# Substitutions in a nanobody against a DUF5615 domain-containing protein

The site on this DUF5615 domain-containing protein is largely polar and rich in acidic side chains, with only a few nonpolar groups among them. Carboxylates are costly to take out of water, so a binder that covers them has to offer hydrogen bonds or countercharges while also fitting closely against the available hydrocarbon. Here the binder is a 113-residue nanobody (VHH). All structures, and all judgments of whether a substitution strengthens, weakens or maintains binding, come from computation rather than measurement.

Target sequence: MRFLVDECTGSKVARWLRDRGYEVFSVYDEARGISDDEVLEKALNENWILITNDKDFGDKVFREGSSHRGIVFLRLENERATNKINKLQLLLENYADRLPEQFVVVTENKVRFASP

Starting nanobody: QVQLQESGGGLVQPGGSLRLSCAASGTIVSSHIMGWYRQAPGKERELVASILTDGSTKYAESVEGRFTISRDNVKNTLYLQMNSLKPEDTAMYYCRDFSSRSWGQGTQVTVSS

In silico complex, binder last:
């Protein structure tokens, strides 16, 4: 799987995913300053699963009808990198084969697959 | 391999204009999101302008109304037209293909009286 890590999600998350052998593009490290529209276009055209904690991507998909190749939305109260990594580790251990093409909401306590 | 060659920088007086060019190979400028970054001495690189594949454009607040990004699909070239230049626009300017991880060498713009 190929992961596009959004700017606000951060470079520590991207590094952790690379260390586990995934292909990763980090917006913070490699394309800082691009907009949400540019992030989505890249993810769609190049087949990345987007990892983000920006709620605006939910609006783009469900309200505006934007296409994607998979989105992991981290809706966490604790936004420290270690917490993001812990939740991503659990997500990948339990749901990795279900992430392509899905909008996945990750909270402190659960994983939810959202439909338009 | 994506290769980007920036040119058109130079020394210019405040209020002057420059047009930067970015000749691309190994990529098609109309098929990817393209942009211009700049880096002033002692500062981080900042995105100043970008153009999406559909041709829509985005600008940093500090350059909006003064800078224009465009492309020539026949020449496979990205442009940055810079008008009403100010001393704070002094920087090394870099072309970027957002599907690539490579950076070009950049072209220096210096705005000084």
């Amino acid at each position: 799987m190929r992961f596009l890590v959004d700017e606000c999600t951060g470079s520590k998350v991207a590094r952790w995913l690379r260390d586990r052998g995934y292909e990763v593009f980090s917006v913070y490290d490699e394309a800082r300053g691009i907009s949400d529209d540019e992030v989505l276009e890249k993810a769609l055209n190049e087949n990345w699963i987007l990892i983000t904690n920006d709620k605006d991507f939910g609006d783009k998909v469900f309200r505006e009808g934007s296409s994607h190749r998979g989105i992991v939305f981290l809706r966490l109260e604790n936004e420290r990198a270690t917490n993001k990594i812990n939740k991503l580790q659990l997500l990948l251990e339990n749901y990795a084969d279900r992430l392509p093409e899905q909008f996945v909401v990750v909270t402190e306590n659960k994983v939810r697959f959202a439909s338009p | 391999q994506v290769q980007l060659q920036e040119s058109g920088g130079g020394l210019v007086q405040p209020g002057g204009s420059l047009r930067l060019s970015c000749a691309a190979s190994g990529t098609i400028v109309s098929s990817h999101i393209m942009g211009w970054y700049r880096q002033a001495p002692g500062k981080e690189r900042e995105l100043v302008a970008s153009i999406l594949t559909d041709g829509s454009t985005k600008y940093a607040e500090s350059v909006e109304g003064r800078f224009t990004i465009s492309r020539d699909n026949v020449k496979n070239t990205l442009y940055l037209q810079m008008n009403s230049l100010k001393p704070e626009d002094t920087a090394m300017y870099y072309c970027r293909d957002f599907s690539s991880r490579s950076w070009g060498q950049g072209t220096q713009v210096t705005v000084s009286s």

Numbering runs sequentially along each chain and follows no antibody scheme. In the starting model, nanobody CDR1 and CDR2 face the target helix carrying D37, E38 and E41. Framework residues Y37 and L47 meet the target loop from A31 to I34, while CDR3 reaches target V24, E30 and K42, among others. Each variant is compared with the parent, meaning the best design up to that point.

## Variant 1: K58S

K58S, in CDR2, is expected to reduce affinity. The parent's lysine lies against target S35 and forms a salt bridge with target D37. With serine, the complex cannot be modelled reliably, so its contacts are unknown. Serine may be too short to reach this part of the target, although the variant does not separate loss of length from loss of charge. K58 stays.

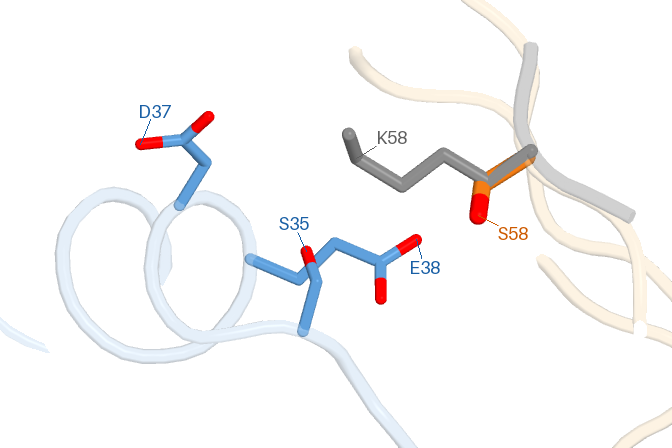
K58S beside target S35, D37 and E38, with the old side chain in gray, the new one in orange and target residues in blue. These views use one predicted model apiece and draw its polar contacts as dashes; the description keeps to bonds found in a majority of the models.

## Variant 2: S99R

Predicted affinity is essentially unchanged by S99R in CDR3. Serine only grazes target K42 and E46, whereas arginine rests against E46. The opposite charges look complementary, but no salt bridge appears, and the added contact brings no evident benefit. The starting design remains the parent.

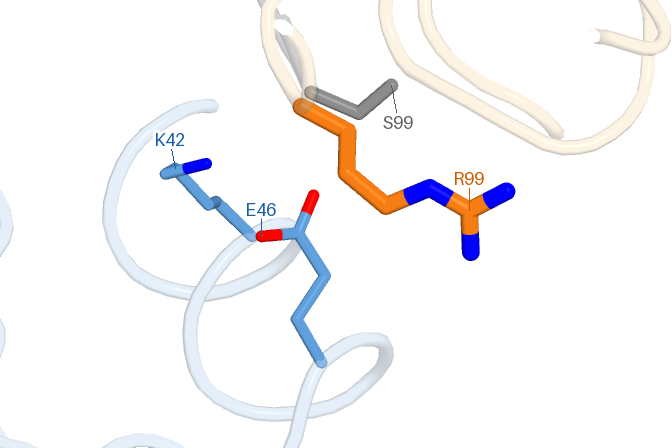
S99R with target K42 and E46.

## Variant 3: I33L

The CDR1 substitution I33L gives a much better predicted binder. Isoleucine contacts target E38 and E41; leucine keeps E38 and exchanges E41 for the nonpolar target I34. Elsewhere, nanobody S99 gains a hydrogen bond to target E46, and nanobody R101 loses its close packing with target E30.

The two side chains are isomers, so shape is the likely cause. Moving the branch one carbon away from the backbone may let the nanobody settle more comfortably against the junction of the target's loop and helix. I33L is carried forward.

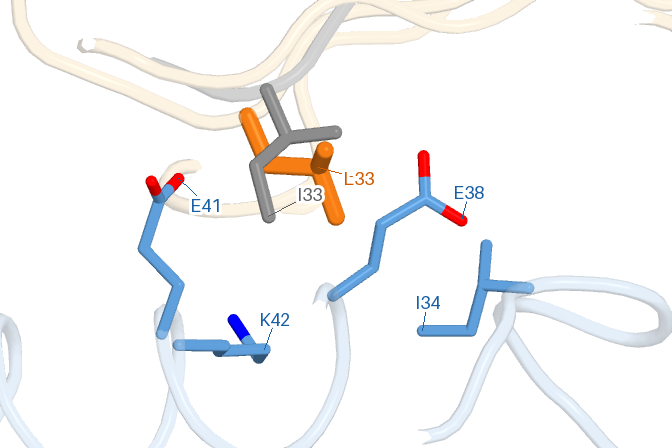
I33L with target I34, E38, E41 and K42.

## Variant 4: S50T

S50T, in CDR2, leaves predicted affinity about where it was. Threonine preserves serine's hydrogen bond to target E38 and adds packing against the same residue, while the salt bridge from nanobody K58 to target D37 disappears. There seems to be room for an extra methyl group beside the hydroxyl, but no net reward for it. The parent keeps S50.

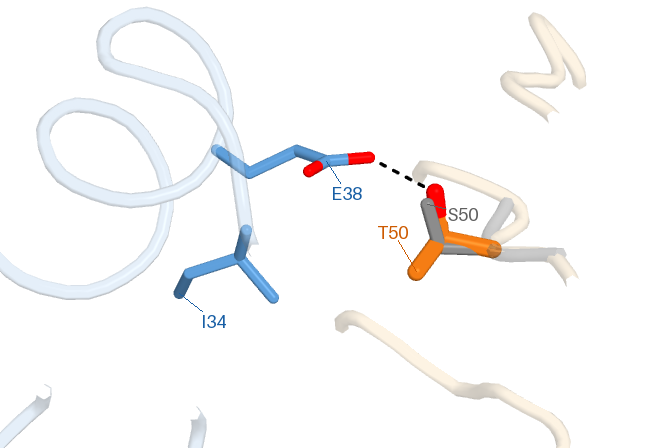
S50T with target I34 and E38.

## Variant 5: S50F

Predicted affinity falls sharply with S50F. Phenylalanine cannot replace the serine hydroxyl as a donor to target E38, and the variant yields no trustworthy binding geometry. A large ring probably crowds this position and leaves the carboxylate short of a partner. The substitution is dropped.

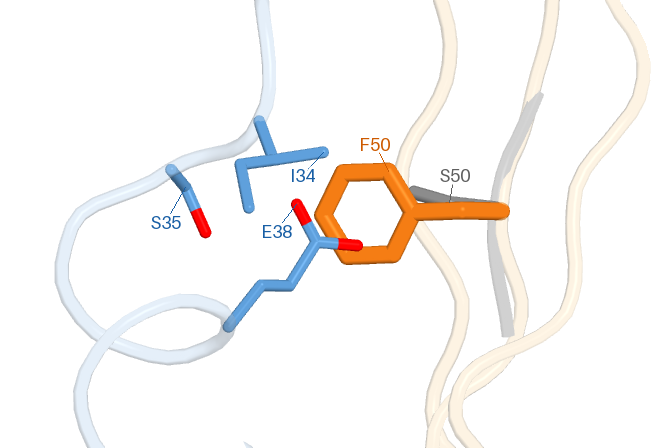
S50F, with the variant laid onto the earlier design's pose, beside target I34, S35 and E38.

## Variant 6: L52M

L52M, in CDR2, is expected to enhance affinity. Leucine lies against target E38 and E41, and methionine keeps both while extending to target D37. Acidic side chains have methylene groups behind their charged tips, and a long, flexible residue may follow that surface better than a branched one.

The gain comes despite loss of the salt bridge between nanobody K58 and target D37, which suggests that this ion pair is dispensable. The parent now carries I33L and L52M.

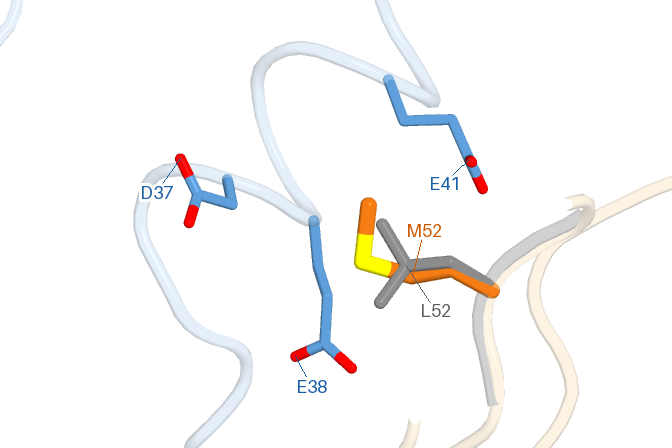
L52M with target D37, E38 and E41.

## Variant 7: L33Y

With L33Y in CDR1, the nanobody is a much poorer predicted binder. Leucine fits against target I34 and E38, but the tyrosine variant has no dependable modelled arrangement from which to read contacts. A plausible inference is that the rigid aromatic ring is too large for this space. L33 is retained.

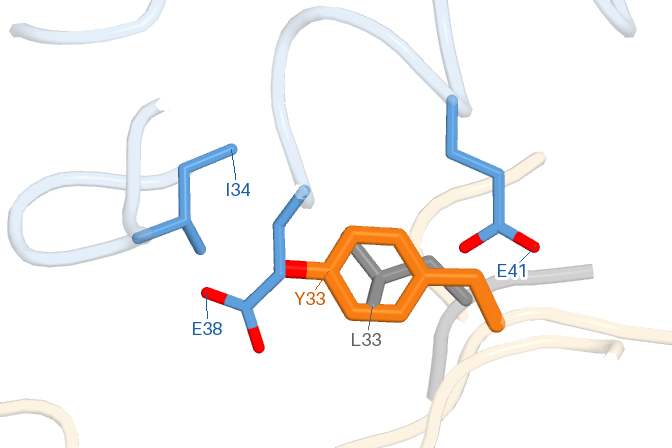
L33Y with target I34, E38 and E41.

## Variant 8: R96N

Predicted affinity falls when CDR3 takes R96N. Arginine donates a hydrogen bond to the backbone of target E30, whereas asparagine makes no lasting contact with the target. An amide can also donate hydrogen bonds, so the likely shortcoming is reach, perhaps together with the loss of positive charge near an acidic surface. R96 stays in the parent.

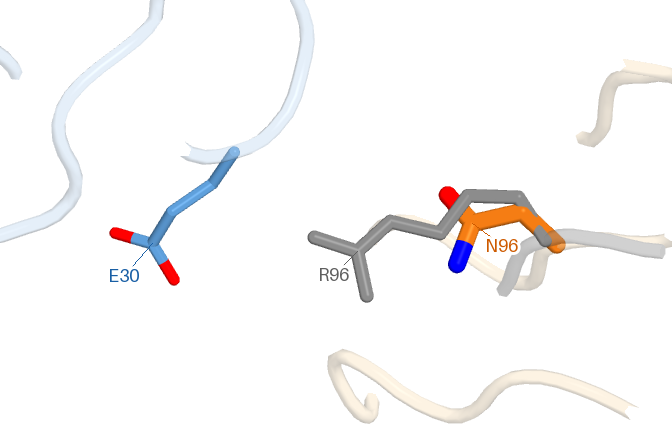
R96N with target E30.

## Variant 9: D54S

D54S, in CDR2, has no appreciable effect on predicted affinity. Both aspartate and serine make only glancing contact with target E41. Removing a negative charge near a glutamate might seem helpful, but this position is probably too peripheral for it to matter. The substitution is not adopted.

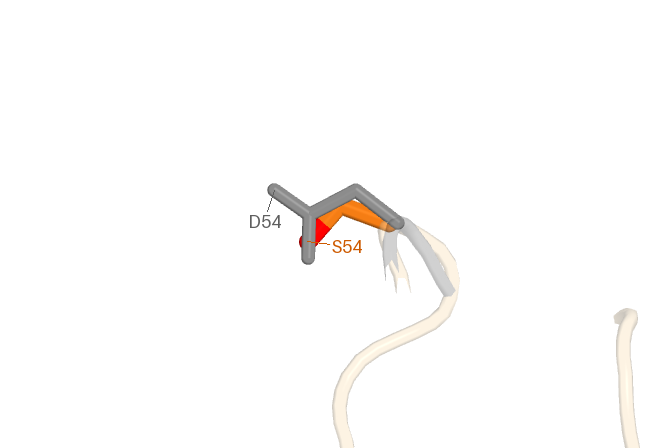
D54S, with no target residue near enough to be drawn.

## Variant 10: I28T

The CDR1 variant I28T is about as good a predicted binder as the parent. Neither isoleucine nor threonine engages the target consistently, which probably explains why a change in polarity passes unnoticed. Belonging to a CDR does not by itself put a residue in the interface. The parent is unchanged.

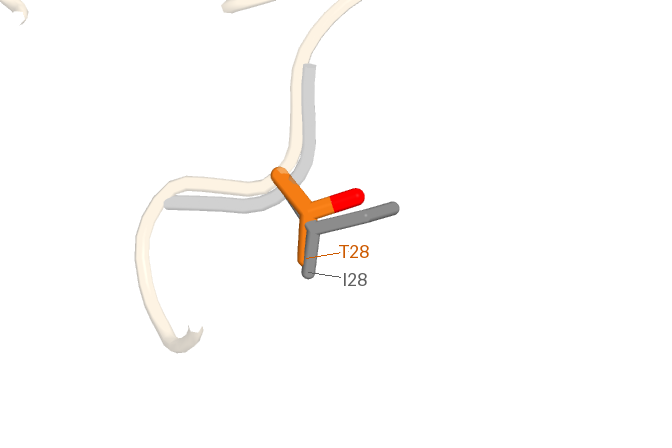
I28T, with no target residue within drawing range.

## Variant 11: L33I

L33I, which restores the original CDR1 residue alongside M52, is expected to reduce affinity greatly. The side chain leaves target I34 and returns to contacting E38 and E41. Nanobody R101 regains its packing with target E30, and nanobody S99 loses its hydrogen bond to target E46.

This mirrors variant 3 in both outcome and contacts. The preference for leucine therefore holds with either leucine or methionine at nanobody position 52, and L33 stays.

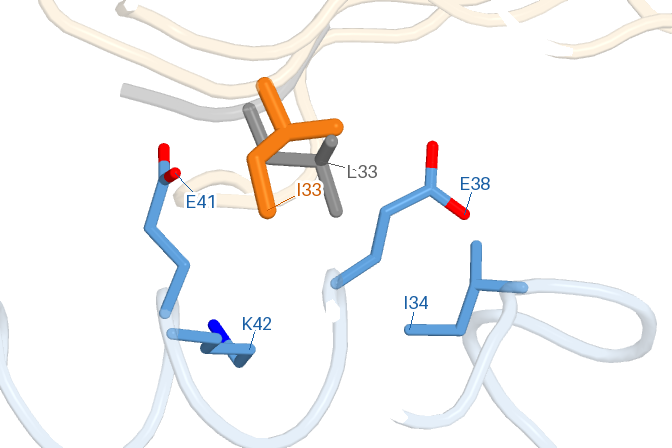
L33I with target I34, E38, E41 and K42.

## Variant 12: L33M

L33M makes a poorer predicted binder. Methionine keeps the contact with target E38 but misses target I34. Nanobody Y37 gains a hydrogen bond to the backbone of target A31, while the bond from nanobody S99 to target E46 and the packing of nanobody R101 against target F25 are lost.

Hydrophobicity alone is evidently not enough. The comparison with isoleucine, tyrosine and methionine suggests that leucine's particular shape seats the wider interface best, and the parent keeps it.

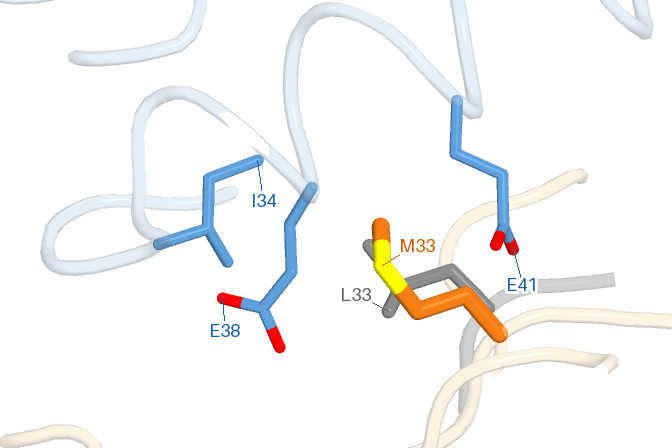
L33M with target I34, E38 and E41.

## Variant 13: R101S

R101S, in CDR3, is expected to reduce affinity. In the parent, arginine forms a salt bridge with target E30, hydrogen bonds to the backbone of target V24 and lies against target F25, although it also sits near the positive charge of target R18. Serine merely brushes E30.

Nanobody R96 picks up a salt bridge with E30, and nanobody S99 loses its bond to target E46. Neither the replacement ion pair nor relief from R18 appears to make up for what the long, charged side chain provides. R101 is retained.

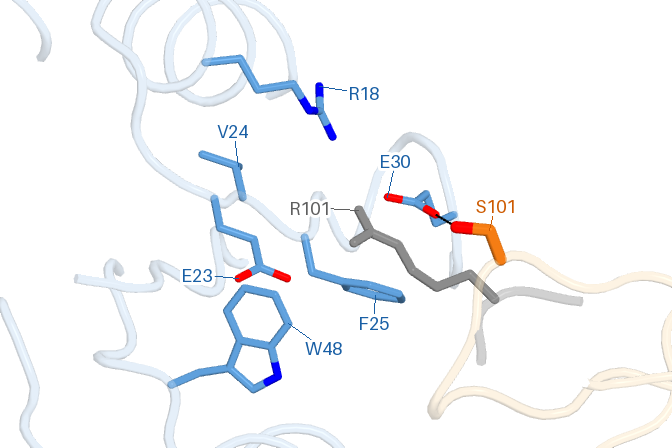
R101S with target R18, E23, V24, F25, E30 and W48.

## Variant 14: S99Y

Predicted affinity holds steady with S99Y in CDR3. Serine's hydrogen bond to target E46 gives way to packing between tyrosine and that glutamate. Either the interactions are of similar worth or neither contributes much. This also cautions against crediting the S99 hydrogen bond for the effect of leucine at nanobody position 33. The parent keeps serine.

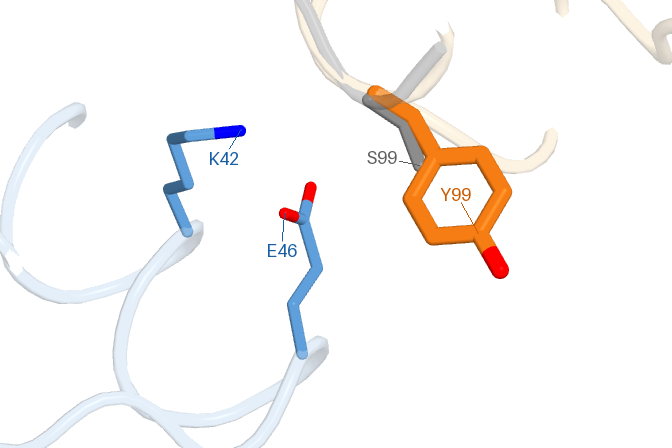
S99Y with target K42 and E46.

## Variant 15: K58N

K58N, in CDR2, is expected to preserve affinity. In this parent, lysine touches target S35 and no longer forms a salt bridge with D37. Asparagine instead sits against target E38 and hydrogen bonds to it.

Positive charge thus seems unnecessary here. Taken with K58S, the result suggests a need for a side chain that can reach the target, although the two substitutions are made in different parents. K58N is not carried forward.

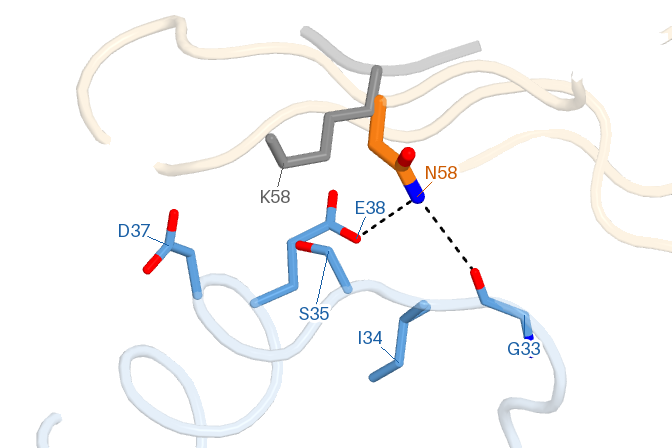
K58N with target G33, I34, S35, D37 and E38.

## Variant 16: S99R

Made in the I33L/L52M parent, S99R produces no clear shift in predicted affinity. This time serine has a hydrogen bond to target E46 to give up, and arginine replaces it with packing against E46, still without a salt bridge. The position appears tolerant of both size and charge. S99 remains.

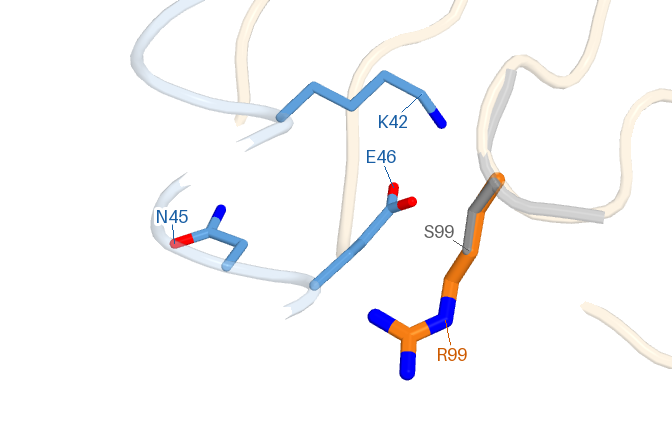
S99R with target K42, N45 and E46.

## Variant 17: S50H

S50H, in CDR2, is expected to reduce affinity substantially. It removes the hydroxyl that bonds to target E38, and the model no longer places the nanobody with confidence. Histidine can donate a hydrogen bond, yet it fares as phenylalanine does, while threonine is tolerated. That pattern points to limited space, with polarity unable to make a ring acceptable. The parent keeps S50.

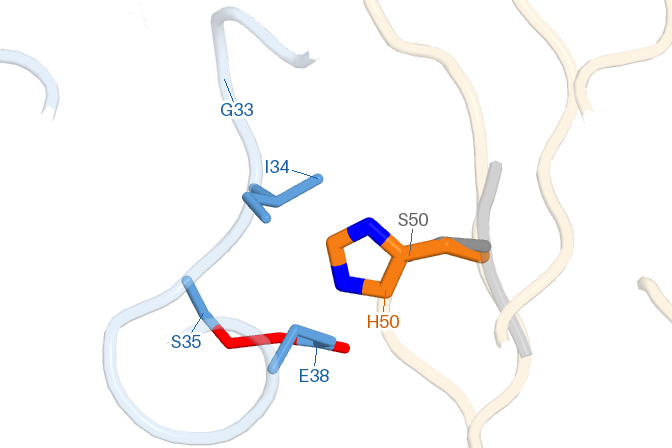
S50H with target G33, I34, S35 and E38.

## Variant 18: I51A

The CDR2 variant I51A matches the parent in predicted affinity. Isoleucine and alanine both have only marginal contact with target E38, so this side chain probably contributes little directly.

Elsewhere, nanobody D54 comes close to the similarly charged target E41, and nanobody L33 loses contact with target I34. The absence of a penalty suggests that the I34 contact alone does not explain leucine's advantage. I51A is not adopted.

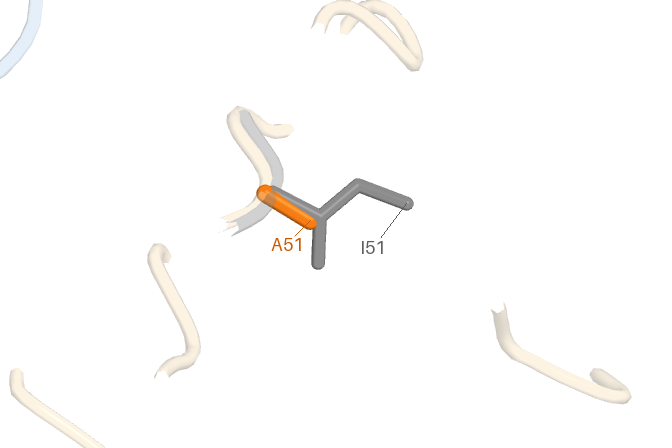
I51A, with no target residue close enough to be shown.

## Variant 19: I51L

I51L also leaves predicted affinity roughly level. Leucine, like isoleucine, scarcely reaches target E38, and nanobody D54 again approaches the negative charge of target E41 without evident cost. The same isomer exchange that matters greatly at position 33 does little here, presumably because this side chain is hardly part of the interface. I51 stays.

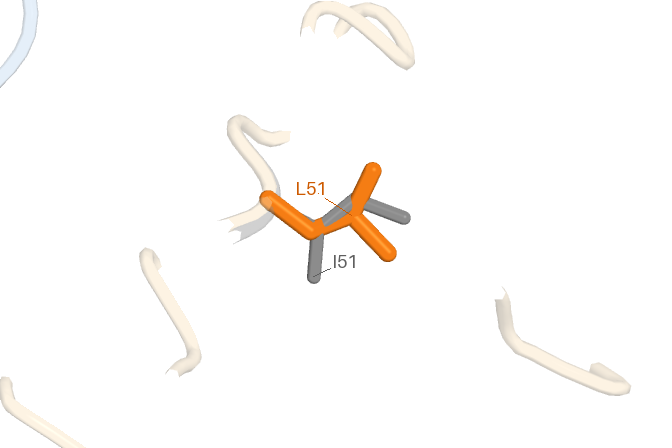
I51L, with no target residue near enough to appear.

## The final design

The best design overall carries I33L and L52M. It is a much better predicted binder than the starting nanobody, and its interface is modelled with confidence.

Final nanobody: QVQLQESGGGLVQPGGSLRLSCAASGTIVSSHLMGWYRQAPGKERELVASIMTDGSTKYAESVEGRFTISRDNVKNTLYLQMNSLKPEDTAMYYCRDFSSRSWGQGTQVTVSS

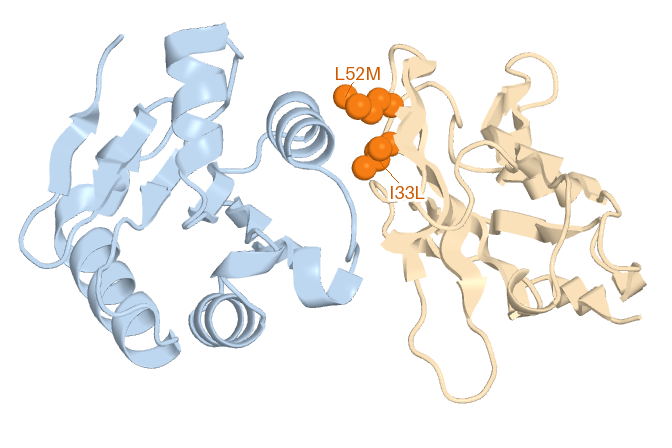
The whole final complex, with the target in pale blue, the nanobody in pale orange and the side chains that differ from the start as orange spheres.

## What the predictions favor at this site

Around the target's acidic helix, the predictions favor close shape matching. Nanobody position 33, beside target I34 and E38, does best with leucine. Position 50 suits a small hydroxyl residue, serine or threonine, that bonds to E38. At position 52, flexible methionine is preferred to leucine and spans target D37, E38 and E41. Position 58 accepts lysine or asparagine.

Near target E30, the predictions favor long, positively charged donors. Nanobody R96 reaches the E30 backbone, while R101 pairs with its carboxylate and also engages target V24 and F25.

Other contacts in the final model are untested by substitution. Nanobody T53 hydrogen bonds to target E41, and F98 lies against target A31 and I34 while its backbone bonds to target K42. In the framework, Y37 meets target A31 and the R32 backbone, E44 forms a salt bridge with target R32, and L47 covers target G33 and I34.

The changes to avoid, on these predictions, are rings at position 50, isoleucine, methionine or tyrosine at 33, serine at 58, and short replacements for the arginines at 96 and 101. The substitutions tried at 28, 51, 54 and 99 make little difference. Although the surface is acidic, neither adding a positive charge at 99 nor removing a negative one at 54 raises predicted affinity, and both predicted gains come from reshaping nonpolar side chains that already touch the target.